# Designing a minibinder against human C11orf68

An arginine on a helix of human C11orf68 (UPF0696 protein) offers a binder both a charged tip and a long, packable stem. Around it lie leucines, aspartates, more arginines and the target's C-terminal strand.

Target sequence: EDGFTAEHLAAEAMAADMDPWLVFDARTTPATELDAWLAKYPPSQVTRYGDPGSPNSEPVGWIAVYGQGYSPNSGDVQGLQAAWEALQTSGRPITPGTLRQLAITHHVLSGKWLMHLAPGFKLDHAWAGIARAVVEGQLQVAKVSPRAKEGGRQVICVYTDDFTDRLGVLEADSAIRAAGIKCLLTYKPDVYTYLGIYRANRWHLCPTLYESRFQLGGSARGSRVLDRANNVELT

Starting 80-residue minibinder: SETIEVTVTEETSPEEVAEEIVKALEEGAEKVRLTAYGREAIERALEAIIIVAKRLGYRITVTIEKEDGKVIYTISLEKE

Backbone model:
């Protein structure tokens, strides 16, 4: 259960997507400039609407880092949405397998690990670690929300290109943990976001595919990963 | 204190490996290590692990190591 309505969350997401983003793009910017950029735009100080005293004077929707290998491809989102509407009127059952097949058919395969942190040093430190991992090639794309005036938690999103590729998703989790991050991570495929399917939905679908909890174990800092679709703990 | 080693390839049956893992754990092995080289072998190893979890009816612990283009899964029964 979350504390926000689906309509409120969707409206906030649309506004952030439409406003300017602060981007460090490793494809066009030398890696040696990353530390200065991080110092200039810590996410705990970049304000959503350009508050006085912040480093930005204009609205910022997201702060993002693109890795050298980043190649944007959202897939056939319009076709996905049309097929989803047809499916809802077809009378056929809607299951997690239905959503997986729609995503595969329309090549909407991206997903993201999510973490929520309060504004401050811990958030800025976590973001810096993720940003370095992206520029160094262990991760491909990440973004973090700017500070809201109300001072609520901020979100870091770490993208993977194929939620059906369990190895790729687990490797991203490992890279996040190697950056020193110990908080709860949840993984959500983008197909659910594009179709407006949130935790409280009429089909009882669970948009969170994996949960990752930090634990010490093995030869590297590890995590305990739960596969929510199969109720299997992978650690 | 016994660790059982299993190599998974792109031609490995996930069902047969799952039976091997279940048998080893039921016979008292502390850990089963699956070594998989290449994406298809890795997928088959993950498929086997899911079969093991469903067949045993309780939680398992899996740790993952990536070395030199291979993945090693270490599987044990979760203690509660």
């Amino acid at each position: 259960e979350d504390g926000f309505t689906a309509e409120h969350l969707a409206a906030e997401a649309m506004a952030a997507d439409m406003d300017p983003w602060l981007v460090f793009d490793a494809r066009t910017t030398p890696a040696t400039e990353l530390d200065a950029w991080l110092a200039k735009y810590p996410p705990s100080q970049v304000t959503r609407y350009g508050d006085p005293g912040s480093p930005n004077s204009e609205p910022v929707g997201w702060i993002a880092v693109y890795g050298q290998g980043y190649s944007p491809n959202s897939g056939d989102v319009q076709g996905l949405q049309a097929a989803w509407e047809a499916l809802q009127t077809s009378g056929r059952p809607i299951t997690p397998g239905t959503l997986r097949q729609l995503a595969i058919t329309h090549h909407v395969l991206s997903g993201k690990w999510l973490m929520h942190l309060a504004p401050g040093f811990k958030l800025d430190h976590a973001w810096a670690g993720i940003a370095r991992a992206v520029v160094e090639g262990q991760l491909q794309v990440a973004k973090v929300s700017p500070r809201a005036k109300e001072g609520g938690r901020q979100v870091i999103c770490v993208y993977t290109d194929d939620f059906t590729d369990r190895l790729g998703v687990l490797e991203a989790d490992s890279a996040i943990r190697a950056a020193g991050i110990k908080c709860l991570l949840t993984y959500k495929p983008d197909v659910y976001t594009y179709l407006g399917i949130y935790r409280a939905n009429r089909w009882h679908l669970c948009p969170t595919l994996y949960e990752s909890r930090f634990q010490l174990g093995g030869s590297a800092r590890g995590s305990r990963v739960l596969d929510r679709a199969n109720n299997v703990e992978l650690t | 204190s016994e660790t059982i080693e299993v190599t998974v390839t792109e031609e490995t049956s996930p069902e047969e490996v799952a039976e091997e893992i279940v048998k080893a754990l039921e016979e008292g092995a502390e850990k089963v290590r699956l070594t998989a080289y290449g994406r298809e072998a890795i997928e088959r190893a993950l498929e086997a692990i899911i079969i093991v979890a469903k067949r045993l009816g309780y939680r398992i612990t899996v740790t993952i190591e990536k070395e030199d283009g291979k993945v090693i899964y270490t599987i044990s029964l979760e203690k509660e």

That arginine is target R166. Below, target residues are marked as such, and all others belong to the binder. Every structure and outcome here is predicted by computation, not measured.

## Step 1

Problem: The starting design has no reliably predicted binding mode. What do K54Y in helix 2, T61V in strand 3 and V71T in strand 4 do?

Solution: The variant ranks just as poorly. Its placement stays uncertain, and the starting design remains the current lead.

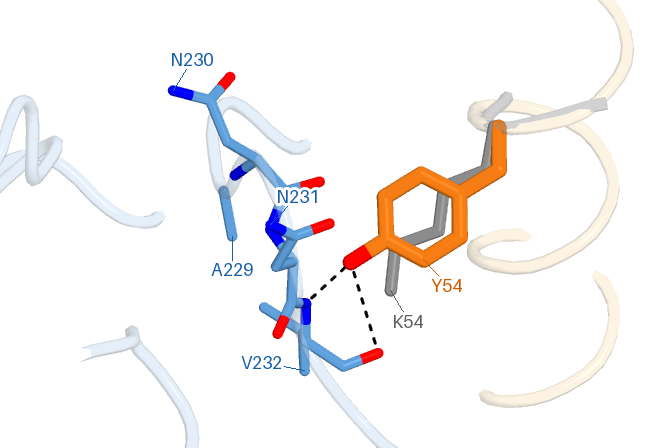
K54Y near target N230, N231 and V232, with the old binder overlaid on the new pose (old side chain gray, new orange, target residues blue). Each close-up shows one of several predicted models, with close polar atoms joined by dashes; the text counts only contacts that most of the models share.

## Step 2

Problem: How does V71T fare alongside I42L and I50V in helix 2?

Solution: The ranking is equally poor, though this variant becomes the current lead and all three edits carry forward. These modest swaps yield no trustworthy contacts to interpret.

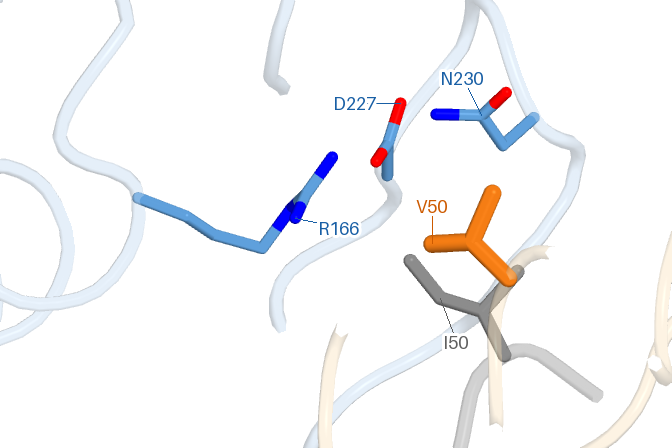
I50V with target R166, D227 and N230.

## Step 3

Problem: What if L42I and V50I restore the helix 2 isoleucines, while Y73I removes a ring from strand 4?

Solution: The design is no better by the score. Docking is still unresolved, and the edits are dropped.

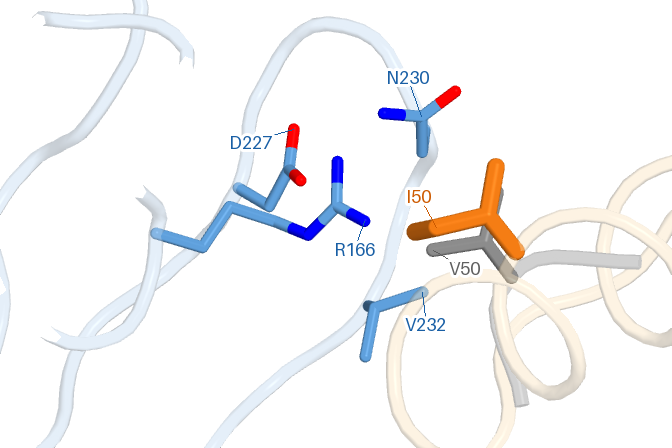
V50I beside target R166, D227, N230 and V232.

## Step 4

Problem: What follows from R39F in helix 2, Y58H in a loop, and I60M and T63Y in strand 3?

Solution: The rank stays as low as before. The new aromatic groups bring no dependable pose, so the current lead stands.

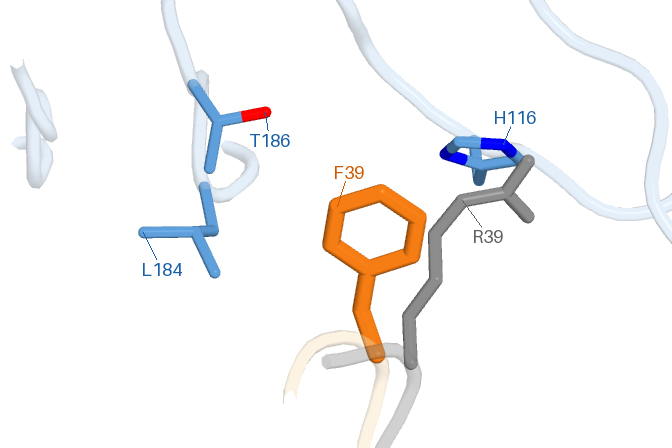
R39F with target H116, L184 and T186, the old binder overlaid on the new pose.

## Step 5

Problem: How do L42I and V50S in helix 2, loop edit R59Q and strand 3 edit V62Y compare?

Solution: They rank as poorly as the current lead and are discarded. Where the binder would sit remains unclear.

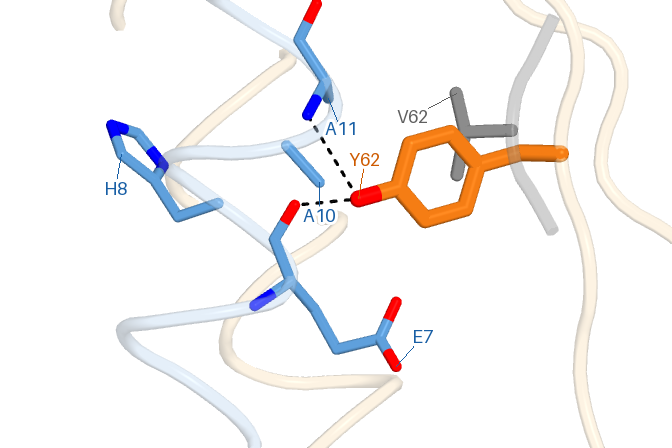
V62Y with target E7, H8, A10 and A11, the old binder overlaid on the new pose.

## Step 6

Problem: Helix 2 receives L42I, E43D, L46W, V50I and V52A. What happens?

Solution: Predicted binding is far stronger, and this becomes the current lead. A defined interface now appears. W46 lies against target R166 and L234, D43 forms a salt bridge with target R100, and I50 rests on target N230. I42 only grazes target R166, and A52 makes no lasting contact.

Tryptophan is a plausible contributor, since its broad ring can cover both an arginine stem and a leucine. No edit is isolated, however, and the two isoleucines brought no gain in step 3.

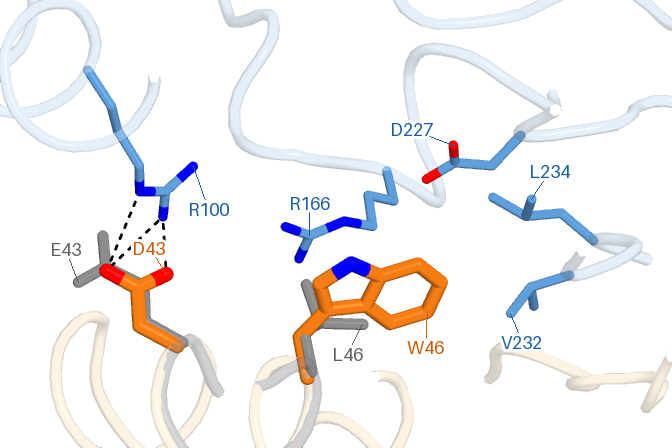
L46W and E43D with target R100, R166 and L234, the old binder overlaid on the new pose.

## Step 7

Problem: What comes of E20R in helix 1, D43E in helix 2, T61R and K66R in strand 3, and loop edit E78T?

Solution: Predicted affinity rises, and all five edits are kept. Where D43 paired only with target R100, E43 bridges target R100 and R166 and meets target I104, probably thanks to its extra methylene. R61 and R66 replace glancing contacts with salt bridges to target E233 and D165, and pack against target T235 and L167, respectively.

T78 gives up a salt bridge with target R224 but removes a negative charge near target E233. Position 20 stays out of contact. The new charge pairs may explain the gain, though their shares are unknown.

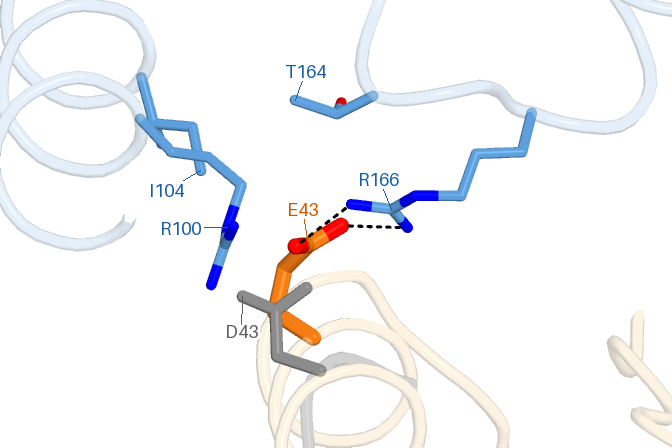
D43E among target R100, I104, T164 and R166.

## Step 8

Problem: How does the design respond to E43W in helix 2, with V62A and R66Y in strand 3?

Solution: It ranks far lower and loses its reliable pose, so the edits are rejected. Neutral rings cannot keep the salt bridges from E43 to target R100 and R166, or from R66 to target D165. V62 had packed against target V232 and made backbone hydrogen bonds with target E233 and T235. Alanine retains those backbone groups but is smaller and favors strands less. Any of these changes could be responsible.

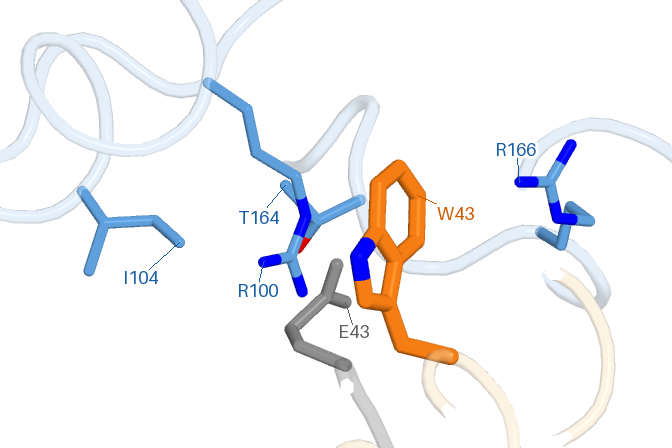
E43W among target R100, I104, T164 and R166.

## Step 9

Problem: What is the effect of loop edits Y58H and T78K, plus R61V in strand 3?

Solution: The variant is slightly inferior by the score and is set aside. V61 touches target E233 and T235 but loses the salt bridge to the former, which K78 now pairs with. H58 hydrogen-bonds to the backbone of target N231, which Y58 only brushed.

Elsewhere, R39 approaches the like charge of target R100, while R59 leaves target L226 and the nearby arginines. These mixed changes point to no single cause.

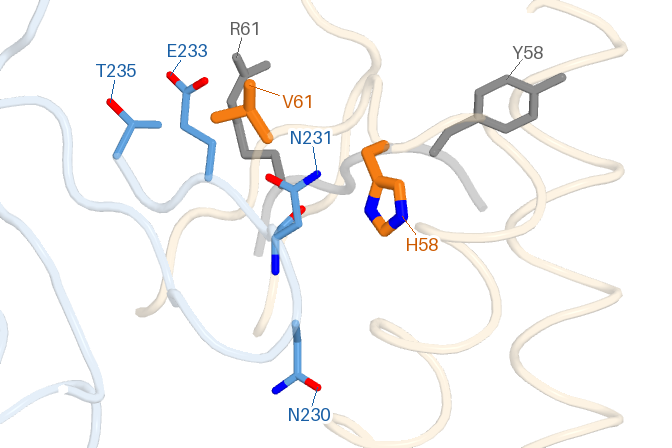
R61V and Y58H with target N231, E233 and T235.

## Step 10

Problem: R61V now comes with E2K in strand 1, E26K in helix 1, K54A in helix 2 and loop edit T78E. How does this set fare?

Solution: It is expected to enhance affinity slightly and becomes the current lead. V61 trades the salt bridge to target E233 for simple packing and loses touch with target T235. E78 regains target R224, despite lying near the negative target E233. E43 adds contact with target T164, as I64 does with target L234. Positions 2, 26 and 54 have no stable contacts before or after.

Since R61V accompanies both a small loss and a small gain, its salt bridge appears dispensable.

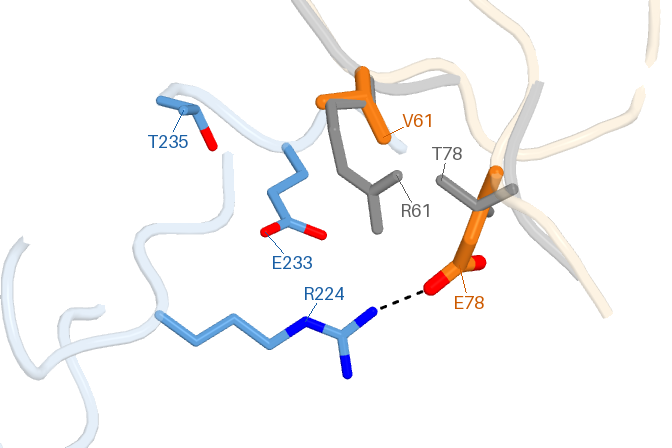
R61V and T78E with target R224, E233 and T235.

## Step 11

Problem: What results from W46E and A53Y in helix 2, together with loop edit R59Q?

Solution: Predicted affinity falls sharply, placement becomes uncertain, and the current lead stays. Glutamate removes the ring that covered target R166 and L234. Tyrosine may crowd the spot where A53 skimmed target N230 and V232, and glutamine may disturb the contacts of R59 with target L226 and N231. A need for tryptophan would fit step 6, but the three effects cannot be separated.

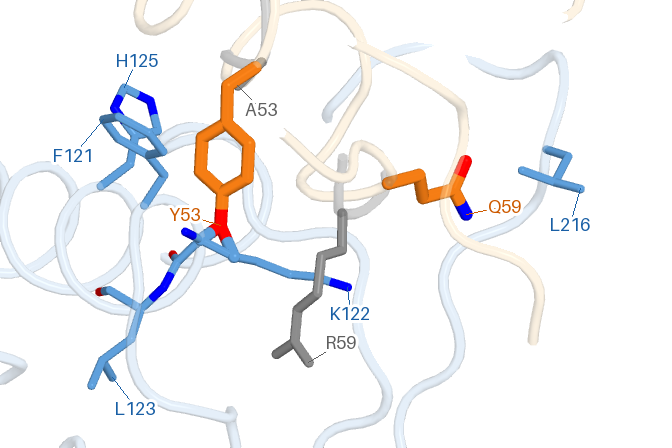
R59Q and A53Y with target F121, K122, L123 and H125, the old binder overlaid on the new pose.

## Step 12

Problem: What does loop edit R59M do alone?

Solution: Predicted binding is about the same, and R59 is retained. Arginine hydrogen-bonds to target N231 but sits near the positive target R224 and R228. Methionine sheds both the bond and the repulsion, keeps packing against target L226 and N231, and adds target V232 and E233. These effects may cancel.

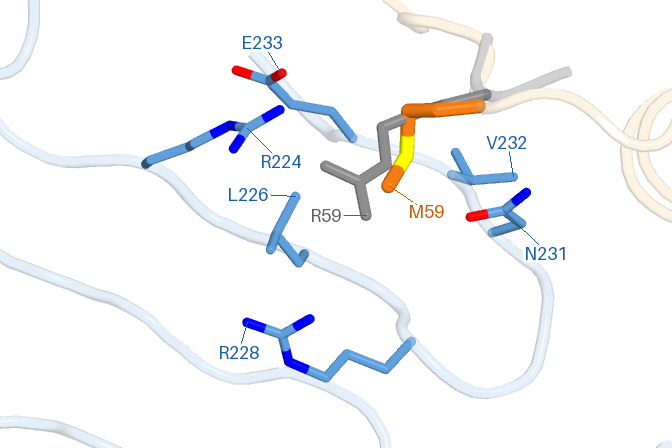
R59M with target R224, L226, R228 and N231.

## Step 13

Problem: Where do I50M and A54K, both in helix 2, leave the design?

Solution: It ranks roughly level, and neither edit is kept. M50 rests on target N230 as isoleucine did, K54 just reaches the same residue, and V61 loses contact with target E233. Position 50 seems to tolerate a longer, more flexible chain.

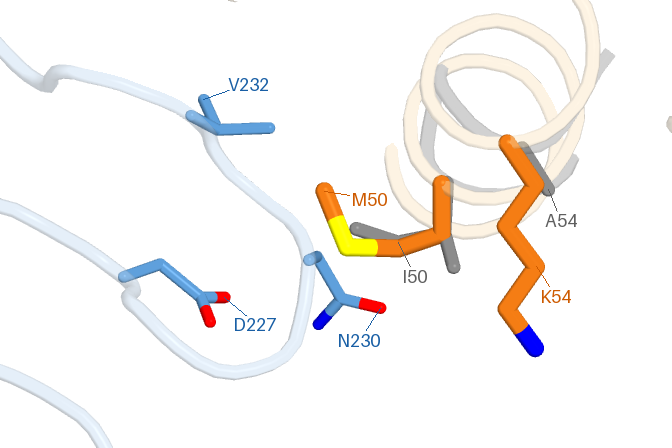
I50M and A54K near target D227, N230 and V232.

## Step 14

Problem: What about I50T and A54K in helix 2, with V61I in strand 3?

Solution: Predicted affinity hardly moves, so the current lead holds. T50 still meets target N230, I61 still meets target E233, and position 54 has no steady partner. Three other pairings lapse: E43 with target I104, E47 with target R100, and I64 with target L234. These may be secondary, and position 50 apparently accepts a small polar residue too.

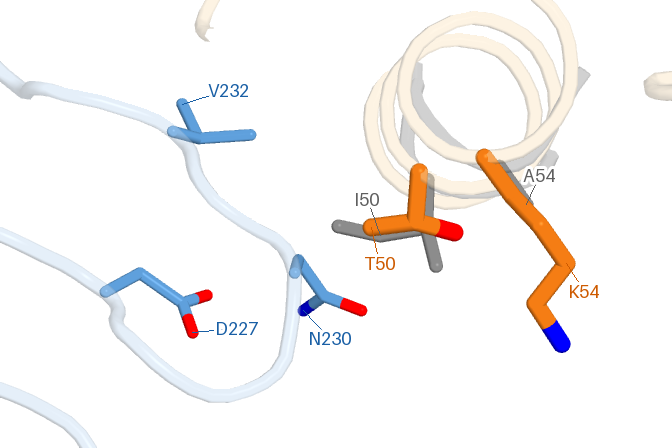
I50T and A54K near target D227, N230 and V232.

## What the target wants

The best design comes from step 10 and ranks far higher than the start. It carries E2K, E20R, E26K, L46W, V52A, K54A, T61V, K66R and V71T.

Final sequence: SKTIEVTVTEETSPEEVAERIVKALKEGAEKVRLTAYGREAIERAWEAIIIAAARLGYRIVVTIEREDGKTIYTISLEKE

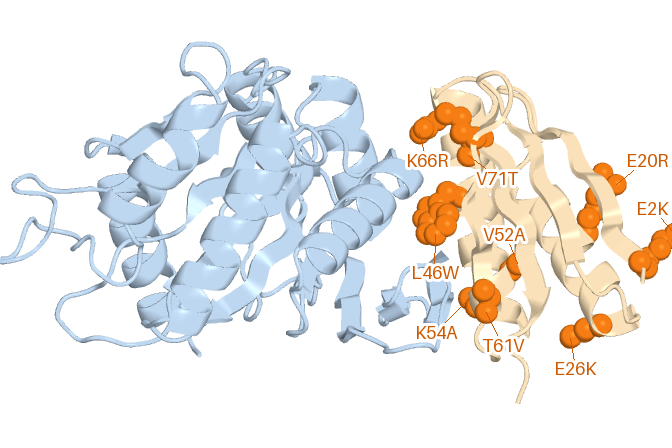
The final complex, with the target pale blue, the binder pale orange and side chains that differ from the start as orange spheres.

The predictions favor a binder that pairs one strand with the target's and lays a helix alongside. In strand 3, I60, V62 and I64 make backbone hydrogen bonds along target N231, E233 and T235. Branched hydrophobic side chains suit these positions, with I60 and V62 covering target V232 and I64 reaching target R166, L167, L170 and L234.

On helix 2, the favored pattern is a large aromatic at 46, against target R166 and L234, and an acid at 43, between target R100 and R166. Around these, E47 pairs with target R100, R39 with target D162, R66 with target D165 and E78 with target R224, while Y73 hydrogen-bonds to target R166.

Positions 50, 59 and 61 look tolerant. The predictions disfavor aromatics at 43 and 66 combined with a smaller residue at 62, and a set that puts an acid at 46 and bulk at 53. Both warnings apply to groups of edits rather than to any single one.